# Fitting a nanobody to the helices of a DUF488 protein

How can a binder grip a helical surface where alanines and glycines, which offer little side chain to hold, lie among charged residues that prefer water? That was the problem posed by this site on a DUF488 domain-containing protein from Microbacteriaceae. Every structure and binding outcome described here was computed, not measured.

Target sequence: MTTIHVKRIRDAADASDGTRILVNRLWPRGISKERAALTMWLKEITPSNELRKAYHGGELDADAFAAAYRGELEADDEARAEARVELRRLLAEHETVTLLFDAANTEFNHATVLREWILEGGLDATR

Starting nanobody: QVQLVESGGGLVQAGGSLRLSCAASGITISNYILAWYRQDPGKQRALVARIGLAGLIYYDDSVKGRFTISRDNAKNTVHLQMNSLKPEDTAVYYCNALDYKELKEYWGQGTQVTVSS

The predicted pose of the binder on its target:
């Protein structure tokens, strides 16, 4: 059973993080590669720019954002499917995985939604 | 013109069953994420069940094993089978449909479910 954490990329890296995966579309400003200590940067698992803009612009509440992001994660598009394959491989190969994000709200963001979706069996329900 | 119309609510004794239906017009539900929410008086709406595009189903912990969400794409309807009802299930139940590409969300007007002890 792989343990899945979510954590701010700006927090110090620690050995307990295990496999460190950045789930931001853009590289976070002011973070060096050495400080990030990433195993992988999974850009294509992140919310679309359109979804991010709608949420930050106040057009969607948190529940609608989470539902729409789940829809994007389940969509049959090639780049997204490749990202799911990579994420599935990393979860199968490691005991602990940490999803790293750069968002102000640490209790709710795209990384917390992604973690919940994985735990709900989203990777098993998709190819 | 998009419309979601709930039906099947009503008064039922504890331990009984109800089947909620949501008929959609103006959209084809096969392209939508479908959900049931409920709202207690004076509280915010809370997610009860969701069925996604890939068939992934979520239930709130309080209803697992008692409620079943399903979709019928041919009839353009979504259902909530509610078994072993408890007084705590008393609420207005709302049907919800979300187009994840266009980011459009539709709500029904709601149907009252009242469970007497």
């Amino acid at each position: 059973m792989t343990t899945i954490h979510v954590k701010r990329i700006r927090d110090a890296a620690d050995a307990s993080d295990g496999t460190r995966i950045l789930v931001n579309r853009l590289w976070p400003r002011g973070i060096s590669k050495e400080r990030a200590a990433l195993t992988m940067w999974l850009k294509e698992i992140t919310p679309s720019n359109e979804l991010r803009k709608a949420y930050h612009g106040g057009e969607l509440d948190a529940d609608a954002f989470a539902a729409a992001y789940r829809g994007e994660l389940e969509a049959d598009d090639e780049a997204r499917a490749e990202a799911r394959v990579e994420l599935r491989r990393l979860l199968a190969e490691h005991e602990t995985v940490t999803l790293l994000f750069d968002a102000a709200n640490t209790e709710f963001n795209h990384a917390t939604v992604l973690r919940e979706w994985i735990l709900e069996g989203g990777l098993d329900a998709t190819r | 013109q998009v419309q979601l119309v709930e039906s099947g609510g009503g008064l039922v004794q504890a331990g009984g069953s109800l089947r909620l239906s949501c008929a959609a017009s103006g959209i084809t539900i096969s392209n939508y994420i479908l959900a049931w929410y409920r709202q207690d008086p004076g509280k915010q709406r809370a997610l009860v069940a969701r069925i996604g595009l890939a068939g992934l189903i979520y239930y709130d912990d309080s209803v697992k094993g008692r409620f079943t969400i399903s979709r019928d794409n041919a009839k353009n309807t979504v259902h909530l089978q509610m078994n072993s009802l408890k007084p705590e299930d008393t609420a207005v139940y709302y049907c919800n449909a979300l187009d994840y590409k266009e980011l459009k969300e539709y709500w029904g007007q709601g149907t009252q479910v009242t469970v007497s002890s």

Numbering runs sequentially along each chain, without an antibody scheme. At the start, the binder's CDR1 touched target A67 through I33, CDR2 lay by target R70, E74 and E120, and CDR3 covered target A67, A68 and G71. Each round applied one or two swaps to the best design so far.

## The loops along the central helix

Round 1 tried L98W, and its predicted effect on affinity was detrimental. Binder L98, in CDR3, had rested on target A67 and A68, whereas the variant could not be placed reliably. An indole was probably too bulky so near the helix.

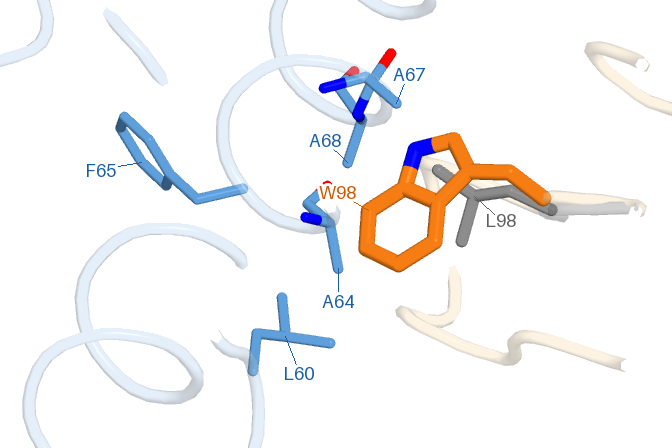
L98W laid onto the earlier design's pose, with the old side chain gray, the new one orange, and target L60, A64, F65, A67 and A68 blue. The close-ups each come from a single predicted structure, whose polar contacts are dashed; the discussion ignores those that don't recur across predictions.

In round 2's L56G + Y100L variant, predicted recognition of the target was poorer than in the starting design. Binder L56, in CDR2, had covered target E120 and G122, while Y100, in CDR3, had spanned target A68, G71, E72 and A75. No dependable pose emerged. Both swaps removed packing surface, so either could have been responsible.

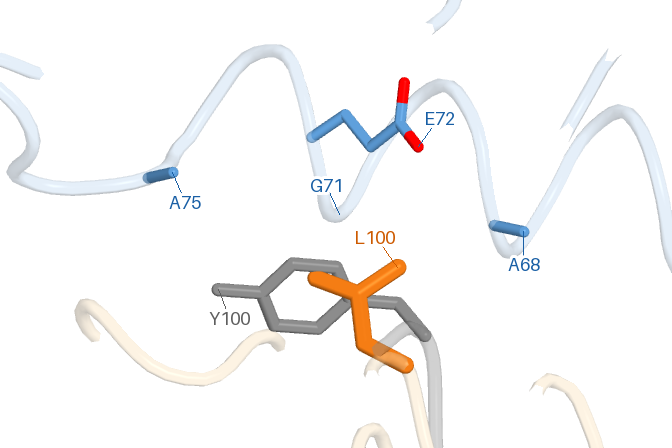
Y100L beside target A68, G71, E72 and A75.

For L53Y in round 3, the computed call was worse. Binder L53, in CDR2, had made a backbone hydrogen bond to target E74. Tyrosine could in principle keep such a bond, so the ring may have been hard to accommodate, but the variant's placement was too uncertain to tell.

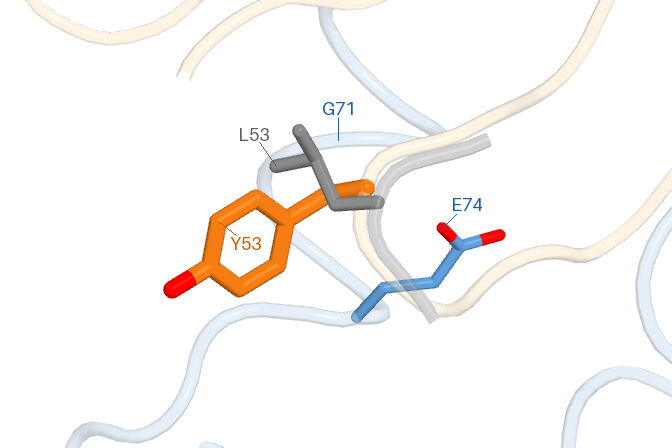
L53Y beside target G71 and E74.

## CDR3 near target A64 and A68

The outcome of E105Q in round 4 was a large predicted stabilization of the complex. This CDR3 position only grazed target A64 before and after, although binder R50 gained packing against target R70. Those contacts hardly explained so large a change. Replacing a carboxylate with a neutral amide plausibly eased repulsion from an acidic surface that included target D61 and D63. E105Q was carried forward.

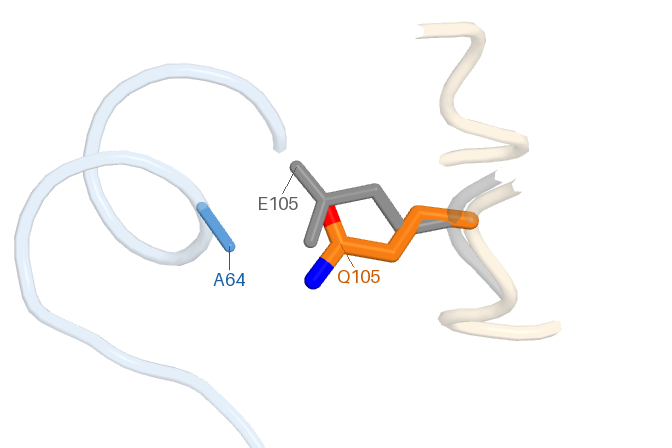
E105Q beside target A64.

When it came to L98V in round 5, modelled binding got much better. Valine kept leucine's contacts with target A67 and A68, while binder I33 and L53 both gained packing on target G71. Glycine leaves a helix backbone exposed, and a shorter side chain at binder position 98 may have let the neighbouring loops settle onto it. That reading also fitted the loss with tryptophan. L98V joined E105Q in the best design so far.

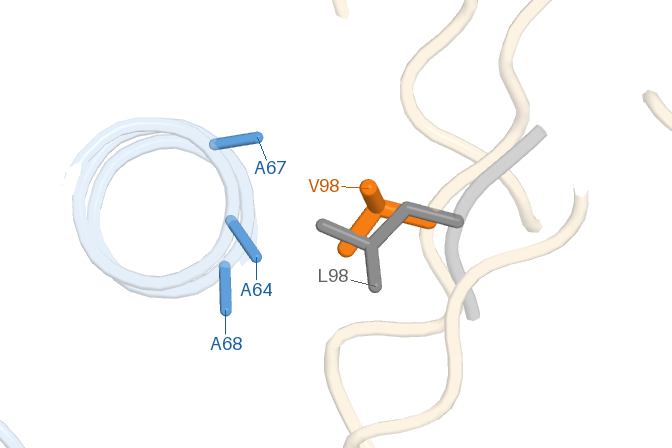
L98V beside target A64, A67 and A68.

## The flanks of the interface

Round 6 tried L56T, with essentially no effect on affinity expected. Binder L56 had by now spread over target E120, G121, G122 and A125. Threonine instead touched target E74 and hydrogen-bonded to it, while binder R50 gained contact with target A67 and lost a salt bridge to target E120. The gains apparently balanced the losses, and leucine stayed.

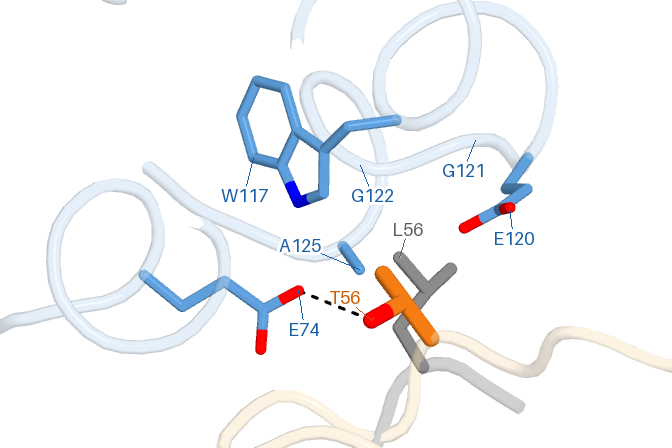
L56T among target E74, W117, E120, G121, G122 and A125.

In round 7's L53Y + Q105K variant, predicted recognition was far poorer than in the best design so far. Binder L53 had engaged target G71 and E74, and Q105 had brushed target D61 and A64, but the variant found no convincing pose. Since L53Y had already hurt alone, this said little about lysine near the target's aspartates.

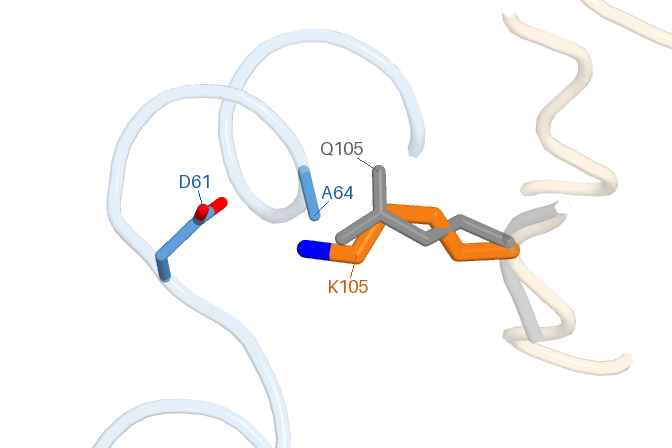
Q105K laid onto the earlier design's pose, beside target D61 and A64.

## Around target R70, G71 and E120

The outcome of R50W in round 8 was a strong predicted destabilization. Binder R50, in CDR2, had lain against target R70 despite their like charges, while pairing with target E120. Tryptophan kept the R70 contact but could form no salt bridge. Binder L56 gained target W117, and binder L53 lost target G71. A rigid ring seemed a poor substitute for a flexible, charged chain in this polar patch.

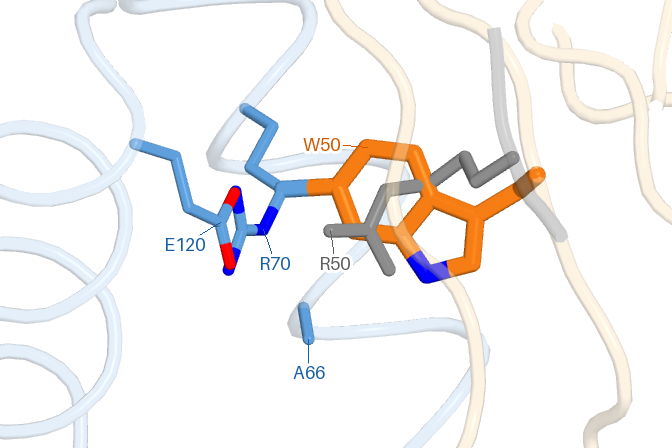
R50W beside target A66, R70 and E120.

With R50A + Y58K in round 9, modelled binding got worse. Alanine at binder position 50 made no lasting contact. Binder Y58, also in CDR2, had leaned on target E120; lysine kept that contact and added a salt bridge, but brought its charge near target R70. Binder L56 again reached target W117. The new ion pair apparently could not repay what the two swaps cost.

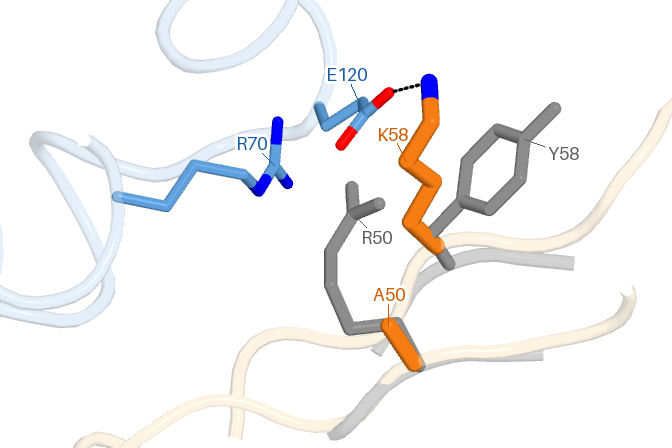
R50A + Y58K beside target R70 and E120.

Round 10 tried G52E + Y100W, and the predicted effect on affinity was highly detrimental. Binder G52, in CDR2, had scarcely reached target E74. Glutamate pressed against target R70 and E74 and paired with the arginine, but sat near the negative charges of target E74 and E120. Binder W100 covered the same four residues as tyrosine. Meanwhile, binder I33, R50 and L56 lost their links to target G71, E120 and G121, respectively. Crowding and repulsion were plausible causes, though neither swap was tested alone.

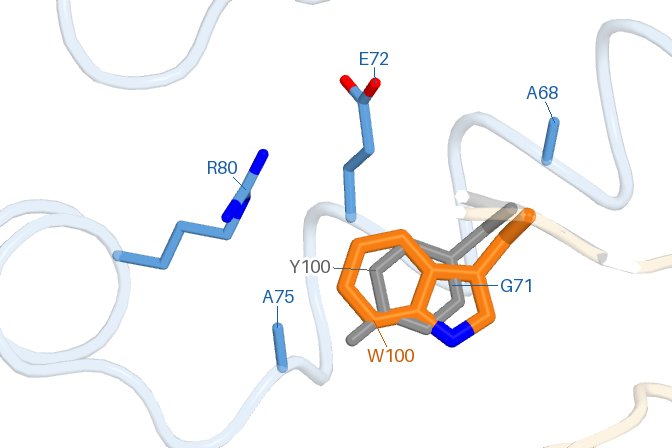
Y100W beside target A68, G71, E72, A75 and R80.

In round 11's R50K + Y100N variant, computed recognition was far poorer, and no trustworthy pose remained. Lysine preserved the charge that had faced target E120, but lacked arginine's flat guanidinium group. Asparagine offered much less surface than the ring that had stretched from target A68 to A75. Either change could have mattered.

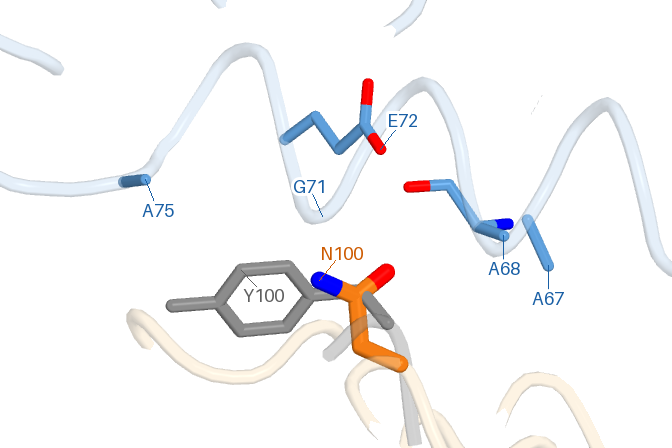
Y100N beside target A67, A68, G71, E72 and A75.

## The nonpolar contacts of CDR3

For L103V in round 12, the computed call was worse. Binder L103 had rested on target E50 and L51, and valine touched these plus target A54 and L60. The contacts did not explain the loss, a reminder that touching more residues need not mean fitting them better.

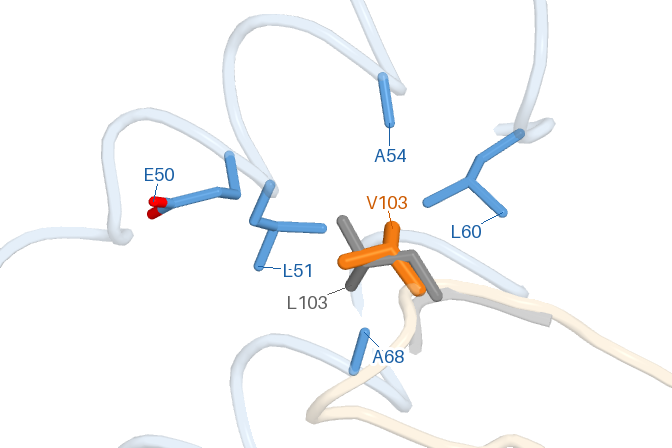
L103V among target E50, L51, A54, L60 and A68.

The outcome of V98W + Y100R in round 13 was a large predicted destabilization. Binder V98 and Y100 had together covered the helix face from target A67 to A75, and the variant could not be positioned with confidence. Tryptophan at binder position 98 had already been unfavourable, so its bulk may have masked any attraction between the new arginine and target E72.

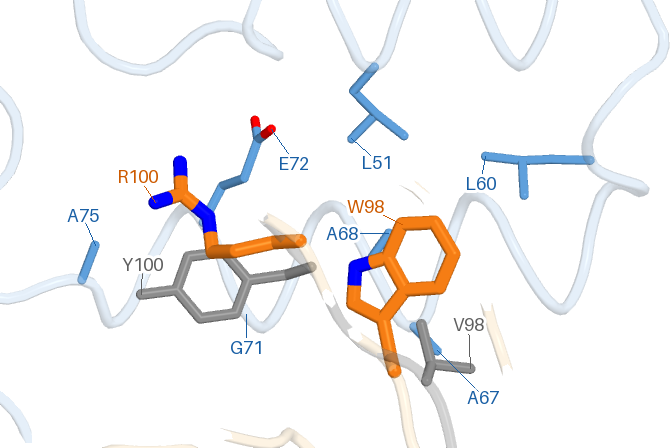
V98W + Y100R beside target A67, A68, G71, E72 and A75.

## Target E74 and its surroundings

When it came to R50E + G52R in round 14, modelled binding got much worse. The charges looked complementary: binder E50 paired with target R70, and R52, replacing a glycine with almost no contact, took over the salt bridge to target E120. Yet R52 also pressed on target E74 and the like-charged R70. Binder I33 lost target G71 and binder L56 lost target E120, although Q105 gained packing on target A64. As in round 10, a long side chain at binder position 52 may have disturbed the surrounding fit.

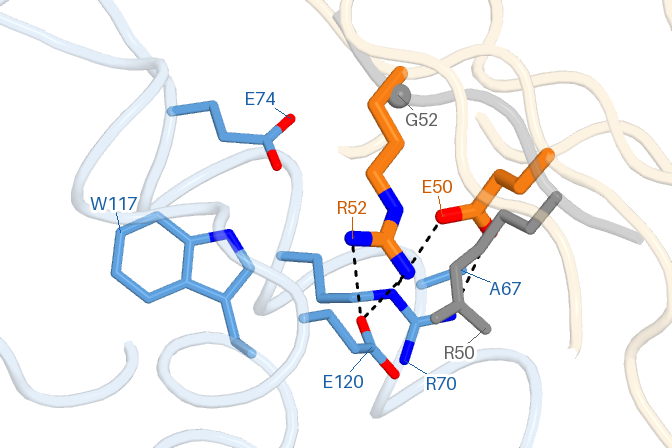
R50E + G52R among target A67, R70, E74, W117 and E120.

Round 15 tried Y58M + Y100F, and the expected effect on affinity was detrimental. Methionine still lay against target E120, and phenylalanine kept tyrosine's partners on the helix, but binder R50 lost its salt bridge to target E120. That bridge had vanished harmlessly in round 6, so the contacts left the cause unclear.

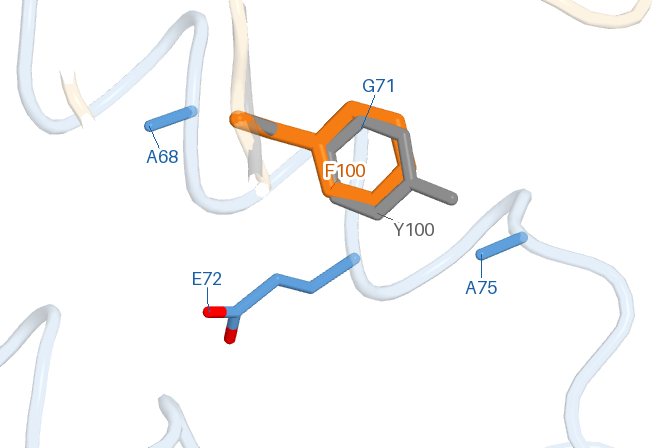
Y100F beside target A68, G71, E72 and A75.

In round 16's A54K + I57T variant, predicted recognition was improved over the best design so far. Binder A54, in CDR2, had touched target E74 and A125 and made a backbone hydrogen bond to E74. Of these, lysine kept only the E74 packing, but it added a salt bridge to target D76. Binder I57, in the same loop, had lacked a steady contact, and threonine merely skimmed target E120. Binder L53 gained packing on target E74, while R50 lost its bridge to target E120. The new ion pair was a plausible contributor, but the swaps were not separated, and both were kept.

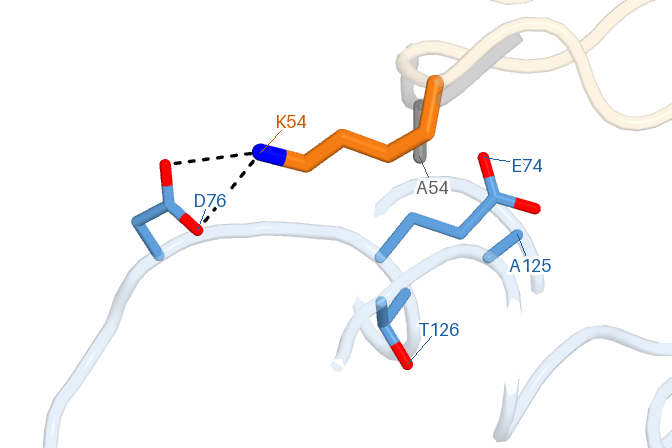
A54K beside target E74, D76, A125 and T126.

## The whole interface

The overall best design carried A54K + I57T + L98V + E105Q. It was predicted to bind far better than the start, with a confidently modelled interface that also placed the binder's framework residue Y37 against target D63.

Final nanobody: QVQLVESGGGLVQAGGSLRLSCAASGITISNYILAWYRQDPGKQRALVARIGLKGLTYYDDSVKGRFTISRDNAKNTVHLQMNSLKPEDTAVYYCNAVDYKELKQYWGQGTQVTVSS

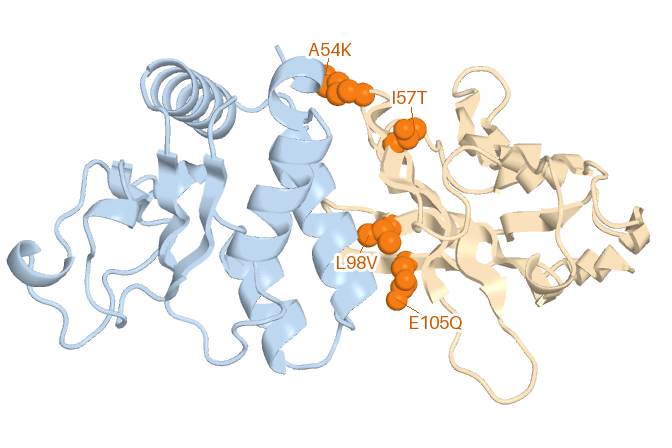
The final complex, with the target pale blue, the binder pale orange and the side chains that differ from the start as orange spheres.

The predictions favored close nonpolar packing on the target's A67, A68 and G71 face, supplied by binder I33, L53, V98 and Y100. Position 98 did best with a small branched side chain, and leucine beat tyrosine at 53 and valine at 103. Every variant lacking Y100 fared worse, though each carried a second swap.

Around that core, they favored a binder suited to an acidic surface: neutral glutamine over glutamate at 105, and lysine at 54, reaching target D76, together with threonine at 57. Binder R50, G52 and Y58 were best left in place, although only R50 was tested alone, while position 56 accepted either leucine or threonine. They argued against tryptophan at 50 or 98, against long charged side chains at 52 in the pairs tried, and against buying a salt bridge at the cost of packing on the central helix.